# Nanobody substitutions against an HK97 gp10 family phage protein

The target is an HK97 gp10 family phage protein from Gammaproteobacteria.

Target sequence: MVRKNLQTTGLNELRKKLTKLSEMPNVLDSELGSIAKQMRDTAKAMAPIEYGGLRESIKYRRVGYERNKLGQFFKGSLGQHTVYVNLNQPSRGATVAKYFFFVHEHMSVGRTGGEFQPSEYSVMNSALLGEVAGGRFMERARVKYEVQITKLLQHRADEFIKTLF

Starting nanobody, numbered sequentially along the chain: QVQLVESGGGLVQAGGSLRLSCAASGSTSSILMMGWYRQAPGKQRELVAAIVFDGTIKYADSVKGRFTLSRDNAKNTVYLQMNSLKPEDTAVYYCNVKARGEYWGQGTQVTVSS

In silico complex, binder last:
Amino acid sequence: MVRKNLQTTGLNELRKKLTKLSEMPNVLDSELGSIAKQMRDTAKAMAPIEYGGLRESIKYRRVGYERNKLGQFFKGSLGQHTVYVNLNQPSRGATVAKYFFFVHEHMSVGRTGGEFQPSEYSVMNSALLGEVAGGRFMERARVKYEVQITKLLQHRADEFIKTLF
Amino acid sequence: QVQLVESGGGLVQAGGSLRLSCAASGSTSSILMMGWYRQAPGKQRELVAAIVFDGTIKYADSVKGRFTLSRDNAKNTVYLQMNSLKPEDTAVYYCNVKARGEYWGQGTQVTVSS
């Protein structure tokens, strides 16, 4: 590629670069938010159902408020999207905190014949939702979507780079 | 809405090293790219190195293998480690952030003596 051709980038190319830059944070925010909500729902579907508030305790939030020059808070263009567990969720006469870590870390994934496994009801319910009931549901959901997130970021970064170089 | 604080720069002999730092603050959630440009007297400003939101790093051909860009995401800070400096690297180095808009640092002089 000849350097003189690169130096002839016209006003239309600059206009394209400026437009893409201004919209890219919103596009990323929307796409990451959609994946995070799917991840939350997948984690809910993987969690055993017999623990009442456990599935309800799995939440999604977006954080990313900014201040304008007047000090007013507004939603930033690209936020932090988080799937988390509300350990204070009421459950079984106490909160989810009472049992969450033991279930998550020690219950088997699916029915294995071991001493701590999901009930047949949980497995059947999760299977109707396309998932396998059991422990480590936060981790399993995160891992399920890691490749999709990486591909999304790589794809959007490639688009962004092409508009700037 | 994005404030940039640059540090580093100075005078160094050929073959020496310098490390530039640029910290971004303010509305940092929308940052798509952080990096460095440089401008020598009488020349156009040119890209030196940039890191994009997916972690991709781009270098100008003239600095590949000698300069290393890194980022501390927790601090929204990029570092440019400049090794094996040459007199041709003498320029004002500008931190650049691309987000919803474009932001520039004040510039820091790097002078490489022969």

All structures and effects on binding described here are computed predictions, not laboratory measurements.

## Candidate 1: R100L

If R100L is engineered into this binder, the target is predicted to find it a much looser partner. Arg100, in CDR3, hydrogen-bonds to the backbone of target Ser22, and with leucine the model cannot place the binder reliably. A hydrocarbon side chain cannot donate that bond, which may explain the loss. The starting design remains the incumbent.

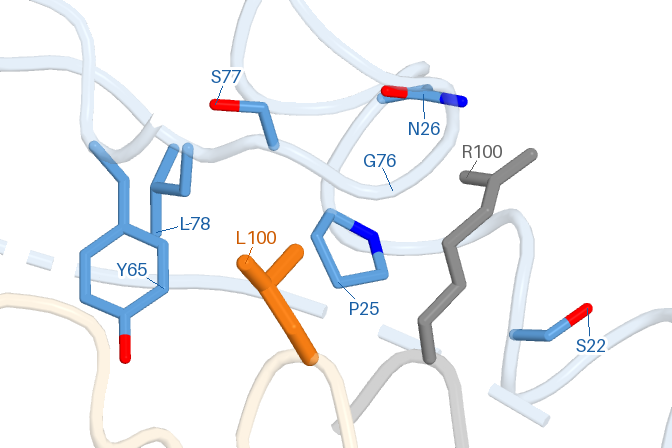
R100L near target Ser22, Pro25 and Asn26, with the old side chain in gray, the new one in orange and target residues in blue. In every panel, a dashed line is a polar contact in that particular model; the text counts only contacts that most of the models share.

## Candidate 2: D54T

The D54T mutant looks like a step backward in predicted binding. Asp54, in CDR2, lies against Leu153 and Ala157 on the target's C-terminal helix. Threonine removes the charge and adds a branch next to the backbone, and no dependable complex emerges. The contacts do not explain the need for aspartate, though it may support the loop's shape. Asp54 stays.

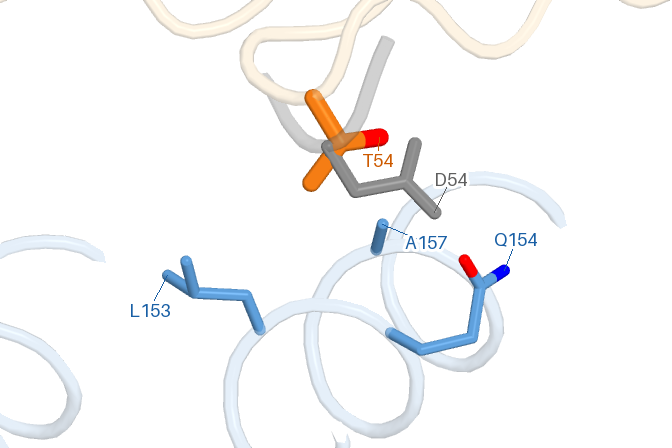
D54T beside target Leu153, Gln154 and Ala157.

## Candidate 3: S29R

The predicted binding outcome for S29R, compared with the incumbent, is a gain. Ser29, in CDR1, hydrogen-bonds to the backbone of target Leu78, whereas arginine bonds to Gln80 on the adjoining strand. Elsewhere, binder Met33 picks up target Phe165 and binder Arg100 settles against target Ser22. The longer, flexible side chain plausibly lets the binder seat more snugly. S29R joins the incumbent.

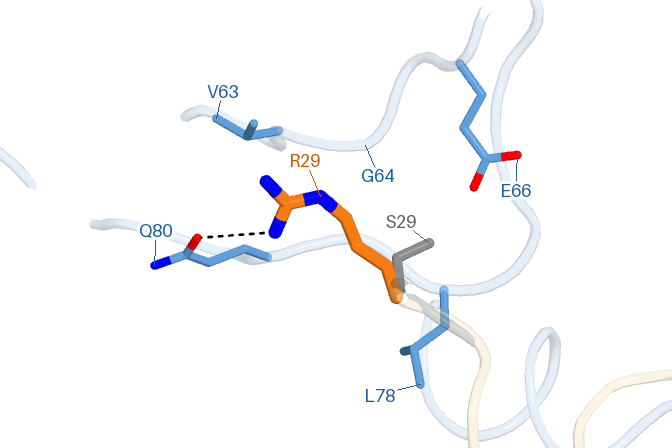
S29R among target Val63, Glu66, Leu78 and Gln80.

## Candidate 4: S27K+S30F

Computed against the incumbent, S27K+S30F is negative for binding. Both positions are in CDR1, where Ser27 hydrogen-bonds to target Glu66, and Ser30 touches target Pro25 while bonding to the backbone of target Leu78. Lysine might seem a natural partner for glutamate, yet Lys27 finds no lasting contact. Phe30 packs against target Leu28 and Leu78 but cannot make the serine's bond.

The binder also shifts, losing the bonds from its Arg29 to target Gln80 and from its Arg100 to target Ser22, along with Met33's contact with target Phe165. The added bulk may displace it, but neither substitution can be blamed alone. Both serines stay.

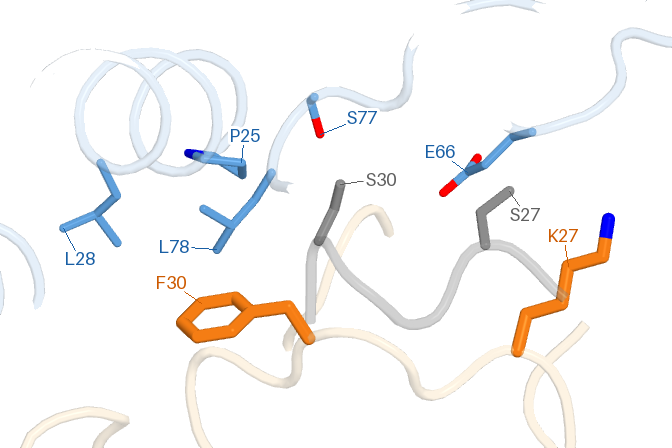
S27K+S30F with target Pro25, Leu28, Glu66 and Leu78.

## Candidate 5: F53I

With F53I engineered in, the target is expected to hold the binder far more loosely. Phe53, in CDR2, spans target Leu28 on one helix and Leu153, Arg156, Ala157 and Phe160 on another. The isoleucine variant has no convincing bound position. Hydrophobicity alone seems insufficient here, probably because filling the space takes the ring's reach and flat face. Phe53 stays.

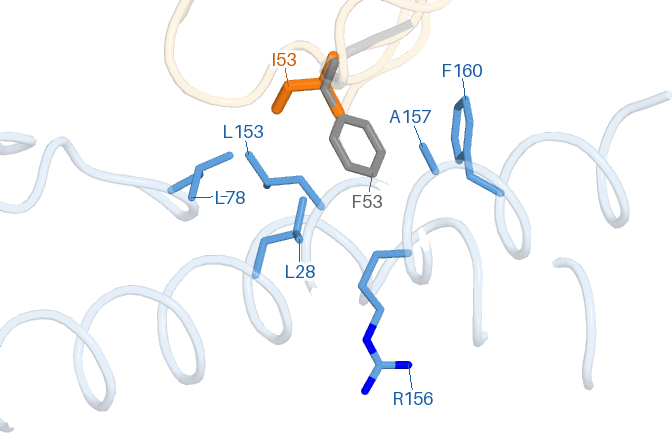
F53I, overlaid on the incumbent's pose, among target Leu28, Leu153, Arg156, Ala157 and Phe160.

## Candidate 6: L32M+R100K

The L32M+R100K mutant looks like a large improvement in predicted binding. In CDR1, Met32 keeps leucine's contacts with target Met24, Pro25 and Phe160 and extends to Leu28, as suits a longer, unbranched side chain in a hydrophobic patch. In CDR3, Lys100 exchanges arginine's bond to the backbone of target Ser22 for one to target Asn26, preserving the polar link that Leu100 could not supply.

Binder Arg29 gives up its bond to target Gln80 to lie along Leu78 and Gly79. Binder Phe53 gains target Met24, while binder Val52 loses target Phe160. The credit belongs to the pair, and both substitutions enter the incumbent.

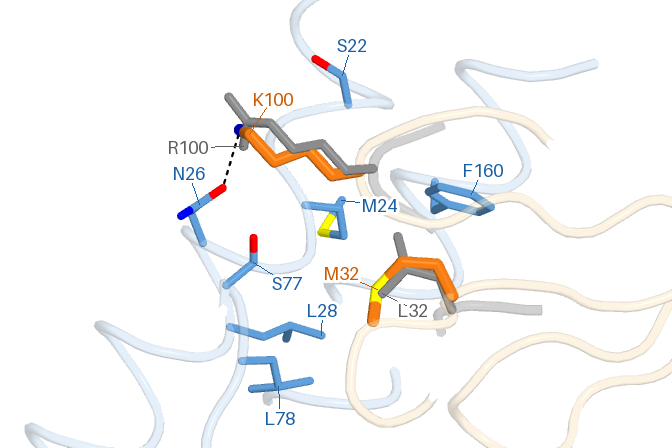
L32M+R100K with target Ser22, Met24, Asn26, Leu28 and Phe160.

## Candidate 7: M32L+M33L

Relative to the incumbent, the modelled binding outcome for M32L+M33L is a loss. Returning CDR1 position 32 to leucine forfeits target Leu28, while Leu33 keeps target Phe160 but trades Leu164 for Phe165. Other binder residues slip too: Arg29 from target Leu78, Phe53 from target Met24 and Lys98 from target Phe160. This fits a preference for methionine's reach, although the accompanying M33L prevents a clean test of position 32. Both methionines stay.

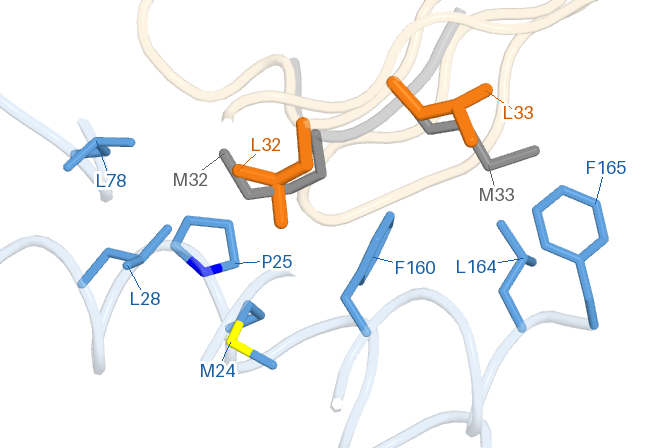
M32L+M33L near target Met24, Leu28, Phe160, Leu164 and Phe165.

## Candidate 8: M32V+A99V

For M32V+A99V, the computed result is strongly negative for binding. Met32 occupies the patch around target Leu28 and Phe160, while Ala99, in CDR3, only grazes target Leu21, Ser22 and Pro25. The model finds no trustworthy arrangement for the variant. Valine could leave a cavity at 32, crowd the helix at 99, or both. The incumbent is unchanged.

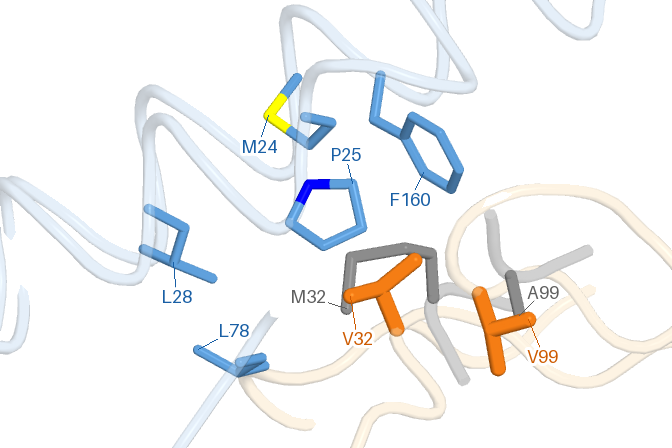
M32V+A99V near target Met24, Pro25, Leu28 and Phe160.

## Candidate 9: R29V

If R29V is introduced, the target is predicted to find the binder a far weaker partner. Arg29 lies along the target loop at Leu78 and Gly79, and with valine the binding position becomes uncertain. Shortness is unlikely to be the whole cause, since serine supports a complex in the starting design. Valine's branching or lack of polarity may matter more. Arg29 stays.

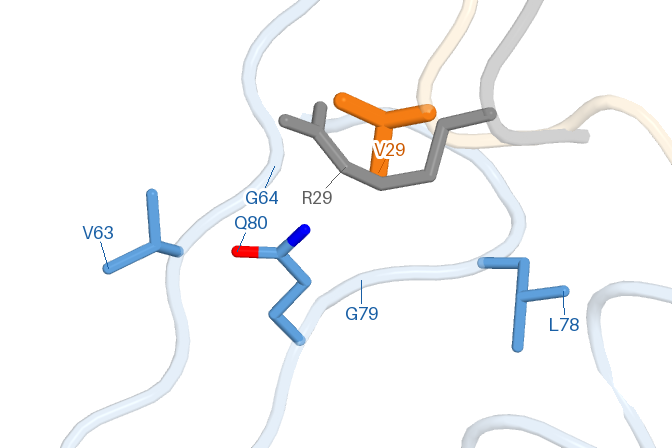
R29V beside target Val63, Leu78, Gly79 and Gln80.

## Candidate 10: R29I

The R29I mutant looks like a long step backward in modelled binding. Isoleucine offers more surface than valine to replace arginine's packing on target Leu78 and Gly79, yet again no reliable complex forms. Both replacements are nonpolar and branch at the beta carbon, which may sit badly in this stretch of CDR1. Arg29 is retained.

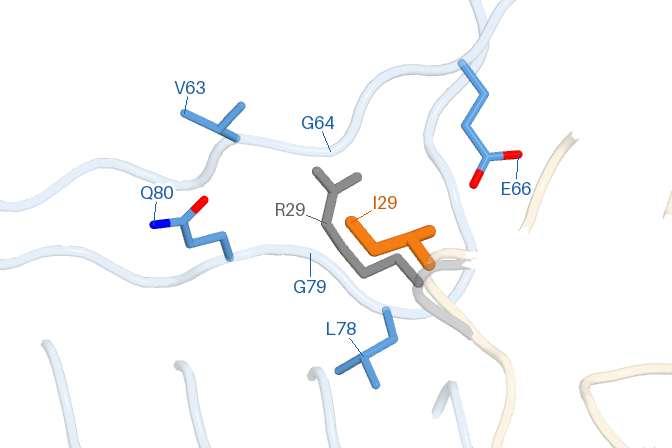
R29I, overlaid on the incumbent's pose, near target Val63, Leu78, Gly79 and Gln80.

## Candidate 11: V52Y

Against the incumbent, the expected binding outcome for V52Y is a heavy loss. Val52, in CDR2, rests on Ala157 and Ile161 of the target's C-terminal helix. The tyrosine variant cannot be placed with confidence. A compact side chain already reaches the helix, so a ring probably has too little room. Val52 stays.

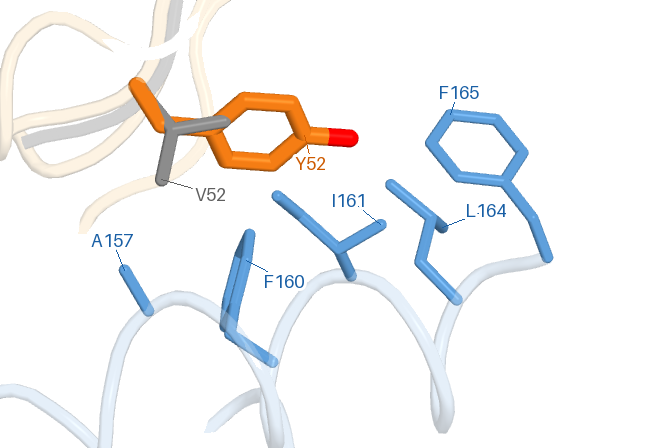
V52Y, overlaid on the incumbent's pose, with target Ala157, Phe160 and Ile161.

## Candidate 12: S30V+K98N

Computed against the incumbent, S30V+K98N is sharply negative for binding. Val30 lacks the hydroxyl that bonds to the backbone of target Leu78 and merely brushes the nearby surface. In CDR3, Lys98 packs against target Phe160 and Leu164, presumably through its hydrocarbon stem. The shorter Asn98 keeps Phe160 but leaves Leu164, touching target Leu21 and bonding to the backbone of target Leu18.

The binder moves, bringing its Tyr37, Leu47 and Glu102 onto target Leu14, Leu164 and Leu18, respectively. Meanwhile, binder Ser27 loses its bond to target Glu66, and binder Arg29 leaves target Leu78 and Gly79. The new contacts apparently cannot make up for the weakened CDR1 grip. Neither substitution is tested alone, and neither is kept.

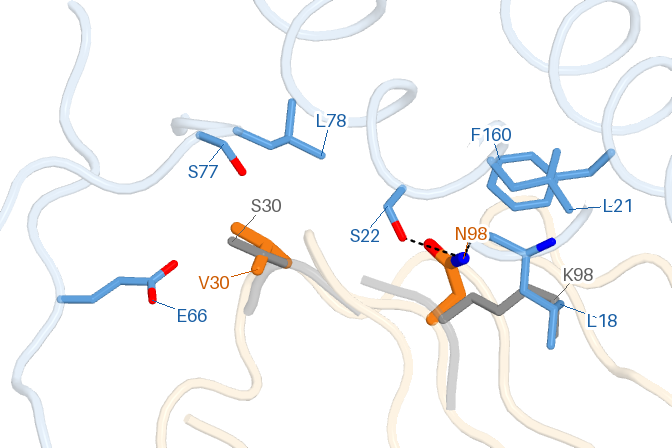
S30V+K98N, with the incumbent overlaid on the new pose, near target Leu18, Leu21, Leu78 and Phe160.

## Candidate 13: V52W

With V52W built in, the target is predicted to find the binder a much poorer partner. Tryptophan puts an even larger ring where valine meets target Ala157 and Ile161, and no credible bound arrangement results. Together with tyrosine, this suggests a size limit at position 52. Valine is retained.

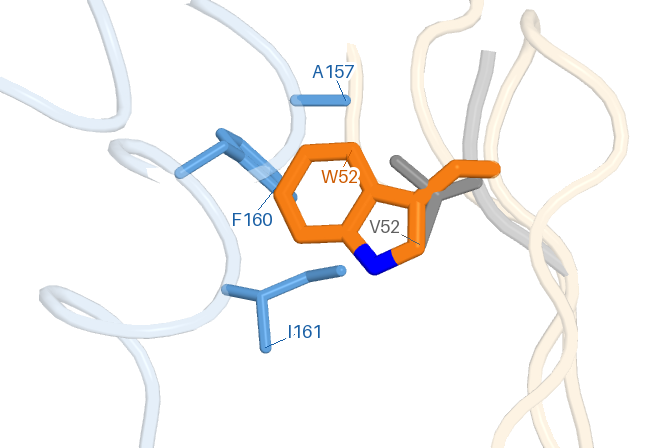
V52W, overlaid on the incumbent's pose, with target Ala157, Phe160 and Ile161.

## Candidate 14: F53K+D54V

The F53K+D54V mutant looks like a major setback for predicted binding. These CDR2 residues both meet target Leu153 and Ala157, with Phe53 also bridging to target Met24 and Leu28. The variant's placement is unresolved. Lysine would bring a charge into a largely hydrophobic site beside target Arg156, while valine repeats threonine's branching and loss of charge at 54. Either could be responsible, and both are dropped.

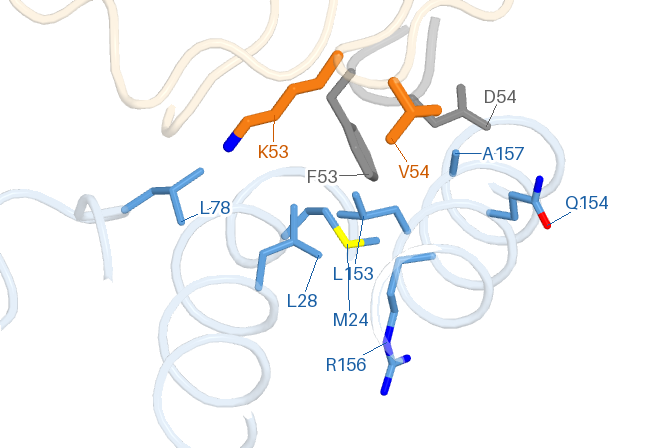
F53K+D54V, overlaid on the incumbent's pose, among target Met24, Leu28, Leu153, Arg156 and Ala157.

## Candidate 15: R29F

The predicted binding outcome for R29F, measured against the incumbent, is a loss. Phe29 leaves target Leu78 and packs against Val63, Gly64, Gly79 and Gln80. Binder Lys100 gains target Ser77, but binder Ser27 now touches target Glu66 without a hydrogen bond. Binder Ser30 and Phe53 also lose target Pro25 and Met24, respectively.

The ring seems to win local packing at its neighbors' expense. It fares less badly than valine or isoleucine, consistent with an added penalty for beta branching. Arg29 stays.

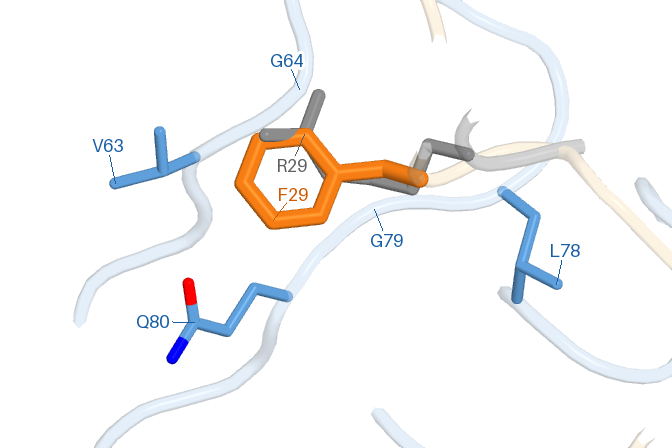
R29F among target Val63, Gly64, Gly79 and Gln80.

## The resulting design

The best design is candidate 6, which carries S29R+L32M+R100K. It is predicted to bind far better than the starting nanobody, with moderate confidence in the modelled interface.

Final sequence: QVQLVESGGGLVQAGGSLRLSCAASGSTRSIMMMGWYRQAPGKQRELVAAIVFDGTIKYADSVKGRFTLSRDNAKNTVYLQMNSLKPEDTAVYYCNVKAKGEYWGQGTQVTVSS

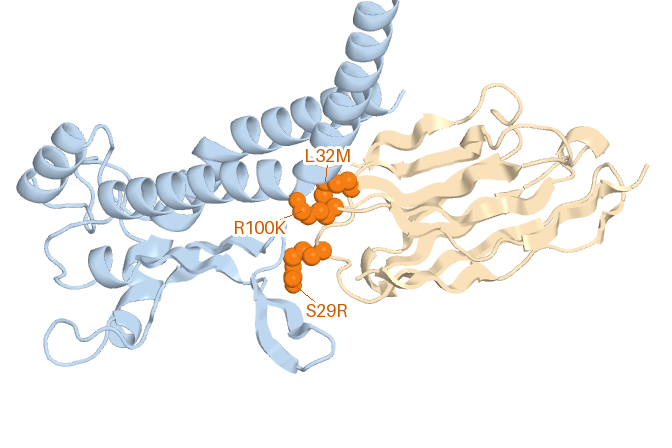
The whole final complex, with the target in pale blue, the binder in pale orange and side chains that differ from the start as orange spheres.

## What this target wants from a binder

The predictions favor close hydrophobic packing across the target helices bearing Met24, Pro25 and Leu28 on one side and Leu153 through Leu164 on the other. On the binder, that means an aromatic ring at 53, compact valine at 52 beside Asp54, and flexible methionines at 32 and 33. Binder Lys98 covers target Phe160 and Leu164. Binder Thr56 meets target Ile161, and framework Leu47 and CDR2 Lys58 meet target Phe165, though these positions remain untested.

At the edges, the predictions favor polar binder residues: small serines at 27 and 30 for target Glu66 and the Leu78 backbone, arginine at 29 along the target loop, and a long hydrogen-bond donor at 100, with lysine reaching target Asn26. The preferences at 27, 30, 32, 33 and 98, and for lysine over arginine at 100, rest on paired substitutions and are less certain.

The predictions argue against large rings at 52, nonaromatic replacements at 53, beta-branched residues at 54, and hydrophobic residues at 29 or 100. New contacts appear to be a poor trade when they pull CDR1 away from its hydrogen-bond partners.